# Stepwise substitutions in a nanobody against a NifU domain protein

The target is a NIF system FeS cluster assembly NifU C-terminal domain-containing protein.

Target sequence: MEQMVDDITDMYRSQIRLQMNEEASRRLQEVIDPREDARVLALSLVQLVGGSDFEVGGEMIHPDLVPALMARLGEVRAALTSHEGSITVREARIDGSTIHLVVGLDGACVACGAAPGTLSGIQNDLLADSAIQTVQFDEGILEHFDGIVRDFMIEKSGVTFC

Starting nanobody, numbered sequentially along the chain: EVQLVESGGGLVQPGGSLRLSCAASGFTVSKYNMAWFRQAPGKEREFVAESTRGGSTEYGASVVGRFTMSRDDSKNTVYLQMNSLRAEDTAVYYCAAIRYDFLFDRTFYWGQGTLVTVSS

This is the structural model for those sequences.
Amino acid sequence: MEQMVDDITDMYRSQIRLQMNEEASRRLQEVIDPREDARVLALSLVQLVGGSDFEVGGEMIHPDLVPALMARLGEVRAALTSHEGSITVREARIDGSTIHLVVGLDGACVACGAAPGTLSGIQNDLLADSAIQTVQFDEGILEHFDGIVRDFMIEKSGVTFC
Amino acid sequence: EVQLVESGGGLVQPGGSLRLSCAASGFTVSKYNMAWFRQAPGKEREFVAESTRGGSTEYGASVVGRFTMSRDDSKNTVYLQMNSLRAEDTAVYYCAAIRYDFLFDRTFYWGQGTLVTVSS
Repeated sequence: MEQMVDDITDMYRSQIRLQMNEEASRRLQEVIDPREDARVLALSLVQLVGGSDFEVGGEMIHPDLVPALMARLGEVRAALTSHEGSITVREARIDGSTIHLVVGLDGACVACGAAPGTLSGIQNDLLADSAIQTVQFDEGILEHFDGIVRDFMIEKSGVTFC
Repeated sequence: EVQLVESGGGLVQPGGSLRLSCAASGFTVSKYNMAWFRQAPGKEREFVAESTRGGSTEYGASVVGRFTMSRDDSKNTVYLQMNSLRAEDTAVYYCAAIRYDFLFDRTFYWGQGTLVTVSS
């Protein structure tokens, strides 16, 4: 069990490290506007969620919400943007001065973007913000994992699904 | 700053019970996988118990059935209830906060430890 999980982790680490070492600086420099990041990071996540309507399937989500969340991502952002992908917000609700998020992945890298480290990185980076109380992934993402990785993600990784 | 402070260690007789506490400050325990490890003199640190962010629990083979880990989010604290203690359970017990980074490596934040001595 642990050896098999260790082998899978080594495979993902090798793939991510190679991709990140060559692309991270170039992509971040080419696609990310630091002034736009600064602008969206200054916005209140509570207000962005409050200005969104999630009951209509996301067409009424405040246009700055996803950019504000993406701007909070660290190294994992480069992995997402290398596949022209981003996070999606499936649901969000306000709880006092904090929010609860249910997120998914979008774009061409859904399958590769669903790597265990990618989900962990997204969750870790978003949860570092004191305004974000919980982050869960849409459970449909689990269909991209085989049974052993899927069981590990559900039972042991600390990544949460709904 | 992140800080984990264990308490509740002490001297206990074989067959006895003891409850350890780990109080967290500088972060919210519900956002982390939380774990207990122990280290006896001259030995490597040994996994004791883990409670994941998603609510799953796992125990080391040497303690399963005797130890129970729990969380109290309102107190930002985790506990380790140790029953049927044996001399082999003598160790410094450490609380840890664990997460997997984007390379899927485990990152640990350790407490200072609390000594448990099981002796007649």

Every structure here, and every gain, loss or tie in binding, is computed rather than measured.

## Step 1: arginine 53 to histidine, phenylalanine 104 to threonine

The binder's Arg53, in CDR2, hydrogen-bonds to the target's Gln123 and Gly158 backbone. Its Phe104, in CDR3, rests against target Thr9, Pro116, Gly117 and Phe152. If both substitutions were made, binding would probably be severely compromised.

No reliable pose emerges. Lost reach at 53 or lost hydrophobic bulk at 104 could be responsible, and the starting sequence remains the working design.

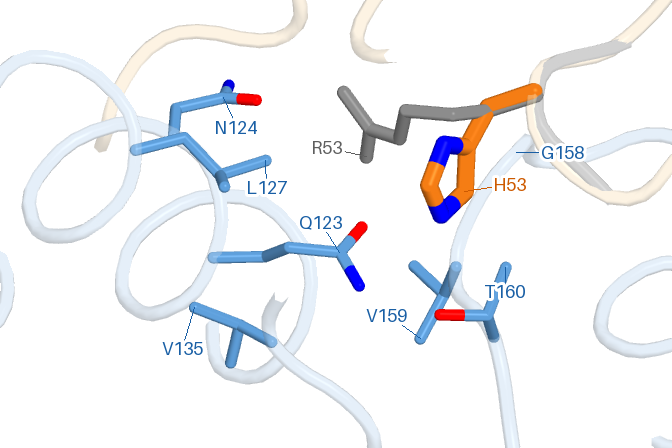
Arginine 53 to histidine, overlaid on the earlier pose near Gln123 and Gly158, with the old side chain gray, the new orange and target residues blue. Only one of the repeated predictions is pictured each time, with dashes for its possible hydrogen bonds; the text goes by what most predictions agree on, which may be fewer bonds.

## Step 2: asparagine 33 to serine

Asn33, in CDR1, hydrogen-bonds to the backbone of target Ser157. Predicted binding with serine here worsens sharply.

The variant has no convincing placement and is dropped. Serine may be too short for a bond that matters in this version of the binder.

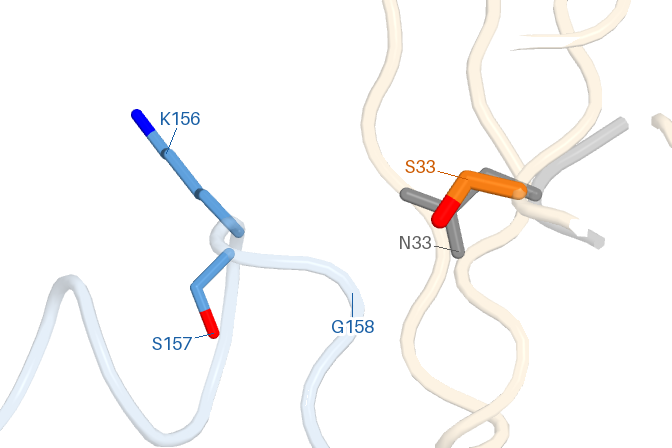
Asparagine 33 to serine, beside target Lys156, Ser157 and Gly158.

## Step 3: asparagine 33 to valine, threonine 52 to asparagine

Asn33 bonds to the target's Ser157, while Thr52, in CDR2, leans on its Lys156. Due to these substitutions, the modelled interaction is badly undermined.

The pose is uncertain. Valine's side chain cannot hydrogen-bond and asparagine offers less nonpolar surface, so either might contribute. Neither is kept.

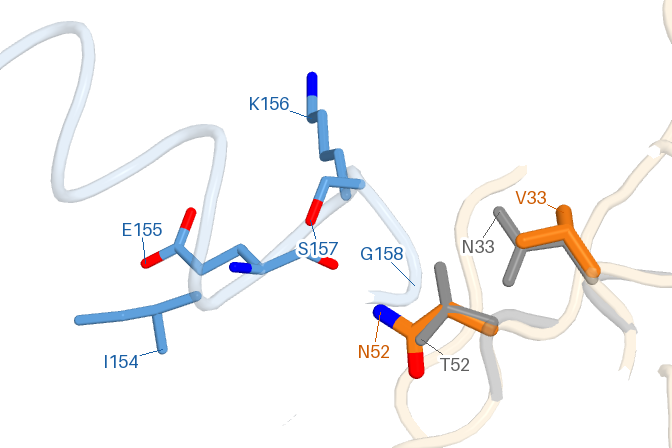
Asparagine 33 to valine and threonine 52 to asparagine, overlaid on the earlier pose near target Lys156 and Ser157.

## Step 4: asparagine 33 to aspartate, tyrosine 100 to phenylalanine

Asn33 changes alongside CDR3's Tyr100, which touches target Phe152 and Ser157 and bonds through its backbone to Asn124. This binder is expected to bind far less avidly than the working design.

It finds no dependable pose and is discarded. Aspartate may clash electrostatically with backbone carbonyls, though tyrosine's missing hydroxyl could also matter.

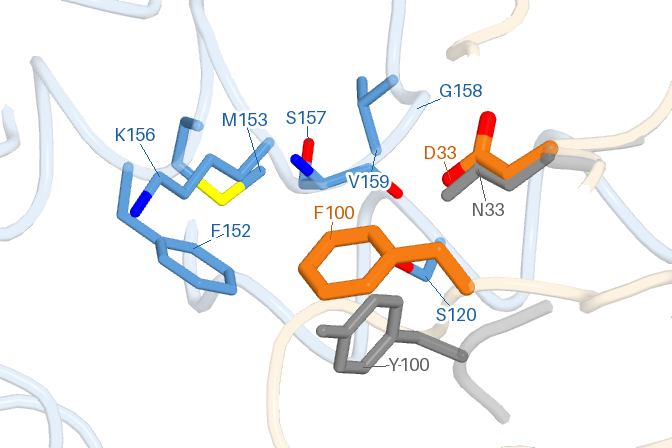
Asparagine 33 to aspartate and tyrosine 100 to phenylalanine, overlaid on the earlier pose near target Phe152 and Ser157.

## Step 5: aspartate 105 to glutamate

Asp105, in CDR3, lies against the target's Arg13 and forms a salt bridge with it. The glutamate form is predicted to grip the target more tightly.

Glu105 still touches Arg13 but pairs with Arg17, a helical turn away, and binder Phe104 picks up target Met153. The extra methylene probably helps the charge reach along this basic patch. This becomes the working design.

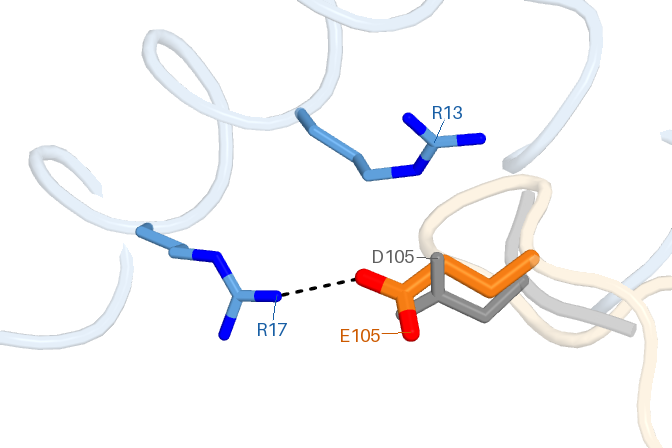
Aspartate 105 to glutamate, with target Arg13 and Arg17.

## Step 6: tyrosine 100 to tryptophan, leucine 103 to proline

Tyr100 sits against target Phe152 and Ser157. Leu103, in CDR3, touches target Arg13 and Arg17, with a backbone hydrogen bond to Arg13. The variant probably binds much worse.

With no trustworthy pose, it is set aside. Tryptophan may crowd the site, or proline, rigid and lacking an amide hydrogen, may distort the loop.

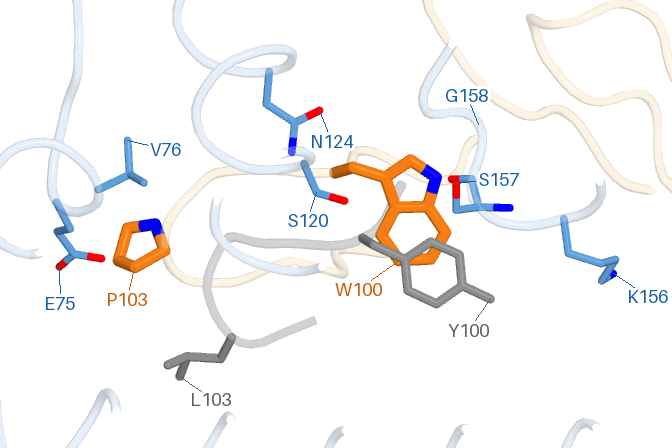
Tyrosine 100 to tryptophan and leucine 103 to proline, overlaid on the earlier pose near target Glu75, Asn124 and Ser157.

## Step 7: threonine 52 to isoleucine

Thr52 rests on the target's Lys156. If isoleucine took its place, binding would probably be essentially untouched.

Ile52 keeps that contact. Binder Phe102 gains contact with target Met20, while binder Ser56 loses its bond to the Glu155 backbone. These shifts may cancel, and Thr52 stays.

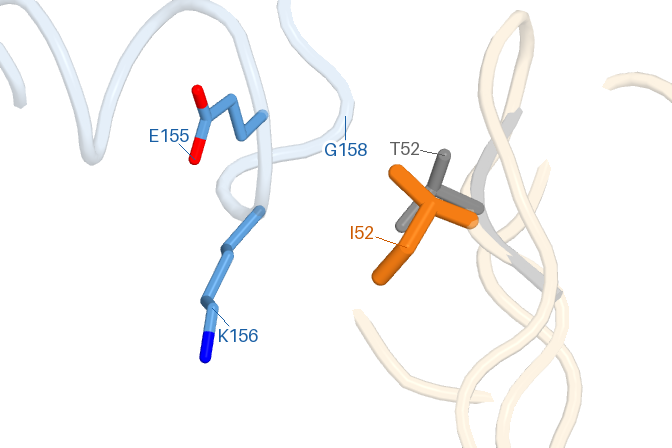
Threonine 52 to isoleucine, beside target Glu155 and Lys156.

## Step 8: isoleucine 98 to valine, leucine 103 to tyrosine

Ile98, in CDR3, has no lasting target contact, while Leu103 lies along the target's Arg13 and Arg17. Predicted binding with this pair improves.

Tyr103 retains the backbone bond to Arg13, meets Ile16, Arg17 and Glu75, and hydrogen-bonds to Glu75. Binder Phe102 adds target Met20, Val76 and Ala79. A ring with a polar tip plausibly suits this mixed surface, although Val98, still making no steady contact, could help indirectly. Both join the working design.

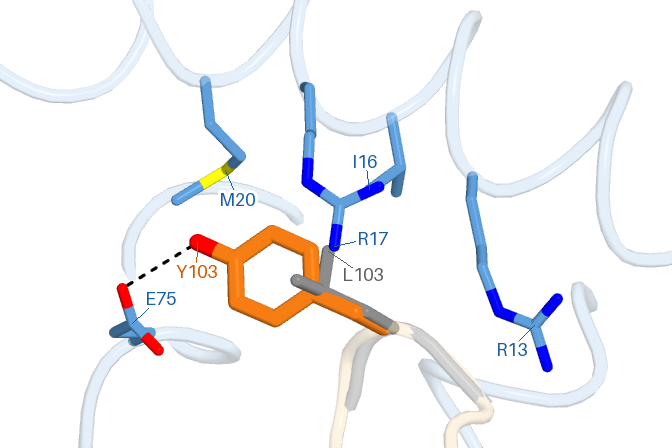
Leucine 103 to tyrosine, among target Arg13, Ile16, Arg17 and Glu75.

## Step 9: serine 56 to glycine, phenylalanine 104 to methionine

Ser56, in CDR2, only grazes target Glu155. Phe104 now spans target Thr9, Tyr12, Pro116, Gly117, Phe152, Met153 and Ser157. Due to these substitutions, the modelled interaction is reinforced.

Gly56 has no steady partner, and Met104 keeps Thr9, Pro116, Gly117 and Phe152. Binder Arg53 gains a bond to the target's Val135 backbone and Tyr100 reaches Thr9, while binder Lys31 and Asn33 lose bonds to Asp129 and Ser157. The contacts offer no clear explanation, though added flexibility may let the loops settle. Both are carried forward.

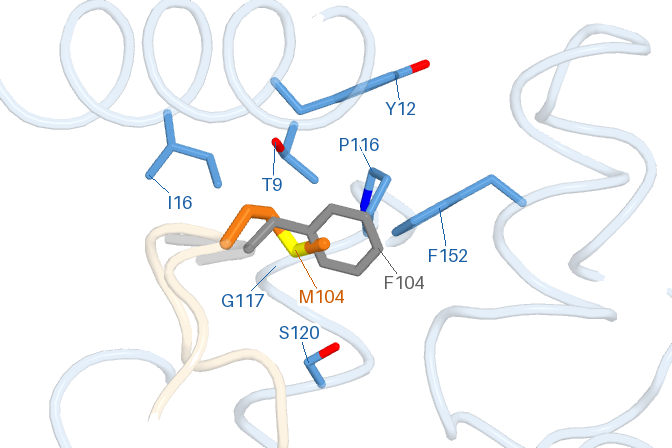
Phenylalanine 104 to methionine, among target Thr9, Pro116, Gly117 and Phe152.

## Step 10: arginine 99 to asparagine, glutamate 105 to aspartate

Arg99, in CDR3, lies against target Asn124, and Glu105 pairs with target Arg17. The binder with both substitutions is expected to bind far less avidly than the working design.

No credible pose appears, and both are dropped. Aspartate reverses the gain of step 5, but it allowed a pose originally, so suspicion also falls on losing Arg99.

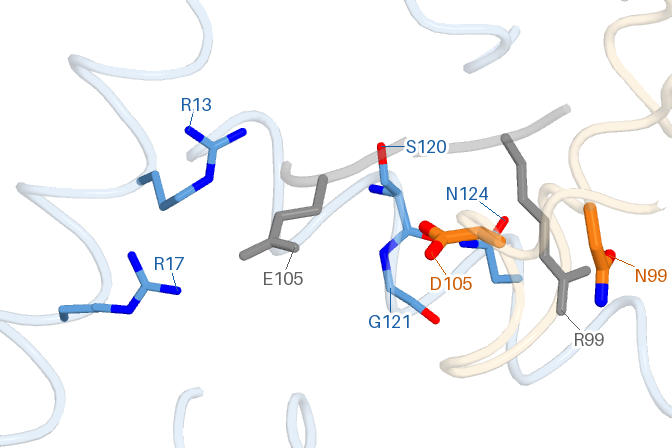
Arginine 99 to asparagine and glutamate 105 to aspartate, overlaid on the earlier pose near target Arg13, Arg17 and Asn124.

## Step 11: glutamate 105 to tyrosine

Glu105 touches the target's Arg13 and forms a salt bridge with Arg17. The tyrosine form is predicted to grip about as tightly.

Tyr105 keeps the Arg13 contact and hydrogen-bonds to Arg17. Binder Arg53 gains target Thr160, while Tyr100 loses Thr9. Reach may matter more than charge here. Glu105 stays.

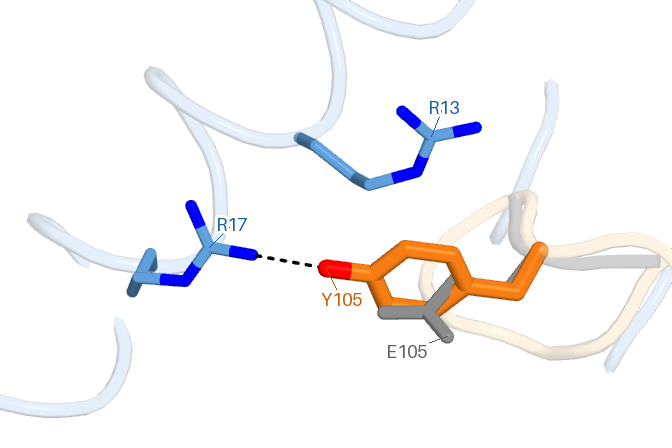
Glutamate 105 to tyrosine, with target Arg13 and Arg17.

## Step 12: arginine 99 to asparagine, tyrosine 103 to tryptophan

Arg99 touches target Asn124, and Tyr103 sits among target Ile16, Arg17 and Glu75. This variant probably binds much worse.

Yet both residues keep their contacts, and Trp103 adds Met20. Binder Lys31 regains its bond to target Asp129 as Arg53 loses its bond to Val135. These small changes do not explain the drop. Neither substitution is retained.

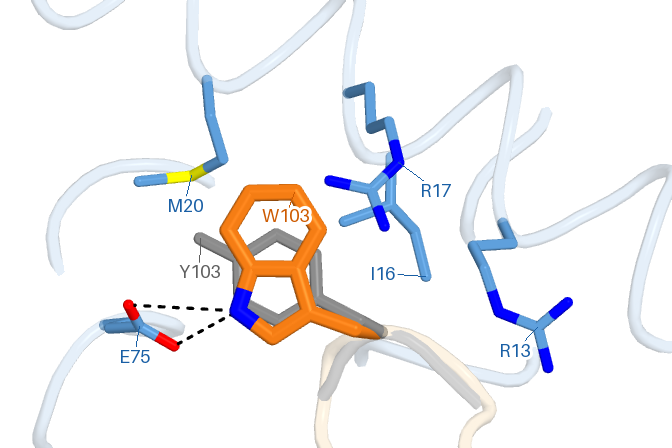
Tyrosine 103 to tryptophan, among target Ile16, Arg17, Met20 and Glu75.

## Step 13: arginine 99 to tyrosine, tyrosine 103 to alanine

Arg99 rests on the target's Asn124, while Tyr103 covers Ile16 and bonds to Glu75. If both substitutions were made, binding would probably be heavily compromised.

The variant cannot be placed reliably and is abandoned. Alanine presumably leaves a gap, and replacing Arg99 may add to the cost.

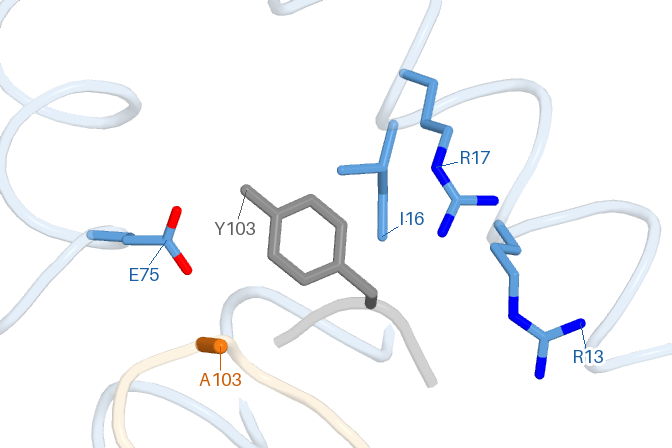
Tyrosine 103 to alanine, overlaid on the earlier pose near target Ile16, Arg17 and Glu75.

## Step 14: asparagine 33 to serine, threonine 52 to isoleucine

Asn33 now only brushes target Lys156, Ser157 and Gly158. Thr52 touches Lys156 and bonds to the Glu155 backbone. Predicted binding with this pair improves.

Ser33 skims Gly158, and Ile52 lies against Glu155 and Lys156. Binder Glu58 adds packing against Lys156 and Lys31 regains Asp129, while the Arg53 bond to target Val135 and the Tyr103 bond to Arg13 disappear.

Singly, in earlier designs, these substitutions were strongly unfavorable and neutral, respectively. Asn33 has since lost its hydrogen bond, so shortening it may now cost little, and could make room for isoleucine. Both enter the working design.

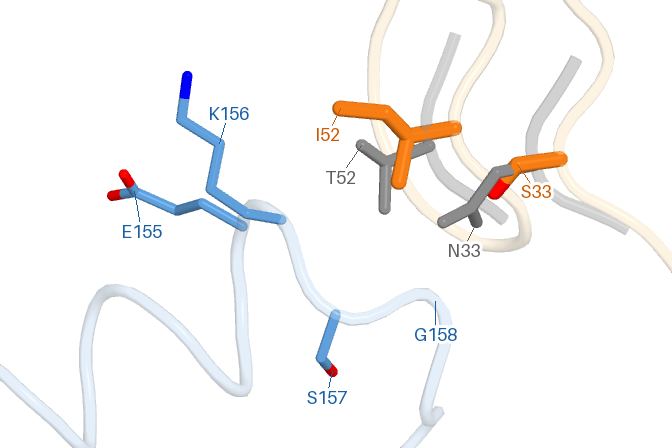
Asparagine 33 to serine and threonine 52 to isoleucine, beside target Glu155, Lys156 and Gly158.

## Step 15: arginine 53 to tyrosine, methionine 104 to asparagine

Arg53 hydrogen-bonds to target Gln123, Thr160 and the Gly158 backbone. Met104 nestles against target Thr9, Pro116, Gly117 and Phe152. Due to these substitutions, the modelled interaction is severely undermined.

No reliable pose results, and neither is kept. As in step 1, arginine's hydrogen bonds are lost while a polar residue enters a largely nonpolar site, and either could be decisive.

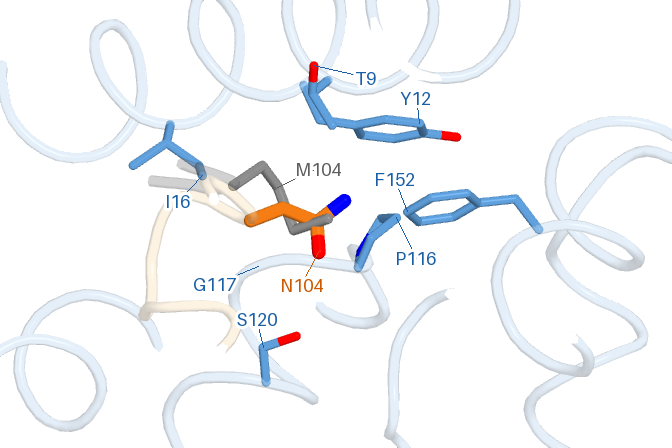
Methionine 104 to asparagine, overlaid on the earlier pose near target Thr9, Pro116 and Phe152.

## The resulting design

The best design is that of step 14, carrying Ser33, Ile52, Gly56, Val98, Tyr103, Met104 and Glu105. It is predicted to bind far better than the start, with a confidently modelled interface.

Final sequence: EVQLVESGGGLVQPGGSLRLSCAASGFTVSKYSMAWFRQAPGKEREFVAESIRGGGTEYGASVVGRFTMSRDDSKNTVYLQMNSLRAEDTAVYYCAAVRYDFYMERTFYWGQGTLVTVSS

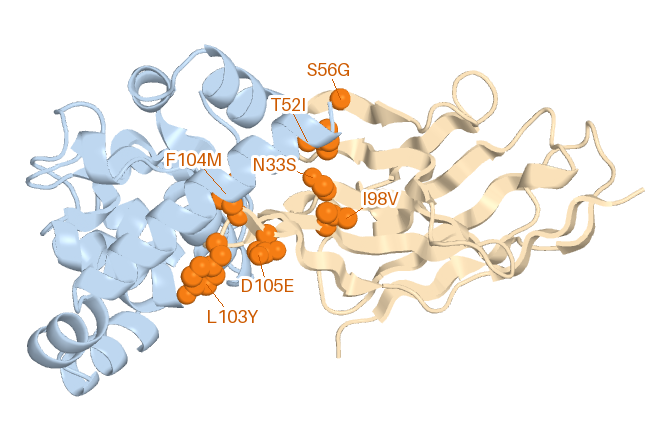
The final complex, with the target pale blue, the binder pale orange and substituted side chains as orange spheres.

## What this target wants

The predictions favor a CDR3 rich in aromatic and hydrophobic side chains. Binder Tyr100 and Met104 share the target's Thr9 and Phe152, Phe102 covers the patch around Ile16, Met20 and Val76, and Tyr103 offers a hydrogen bond to Glu75. Position 105 favors a long side chain able to bond with target Arg13 or Arg17; in the final model, glutamate pairs with Arg13.

Elsewhere, the models favor keeping binder Lys31 and Arg53 as long hydrogen-bond donors to the target's backbone, and Glu58 as the salt-bridge partner of target Lys156. Ile52 suits that lysine when accompanied by Ser33.

The predictions discourage replacing Arg53, Arg99 or Tyr100, putting small polar residues at 104, or using proline or alanine at 103, although each was tested only in a pair. They also caution against judging position 33 in isolation, since serine's effect there depends on the rest of the binder.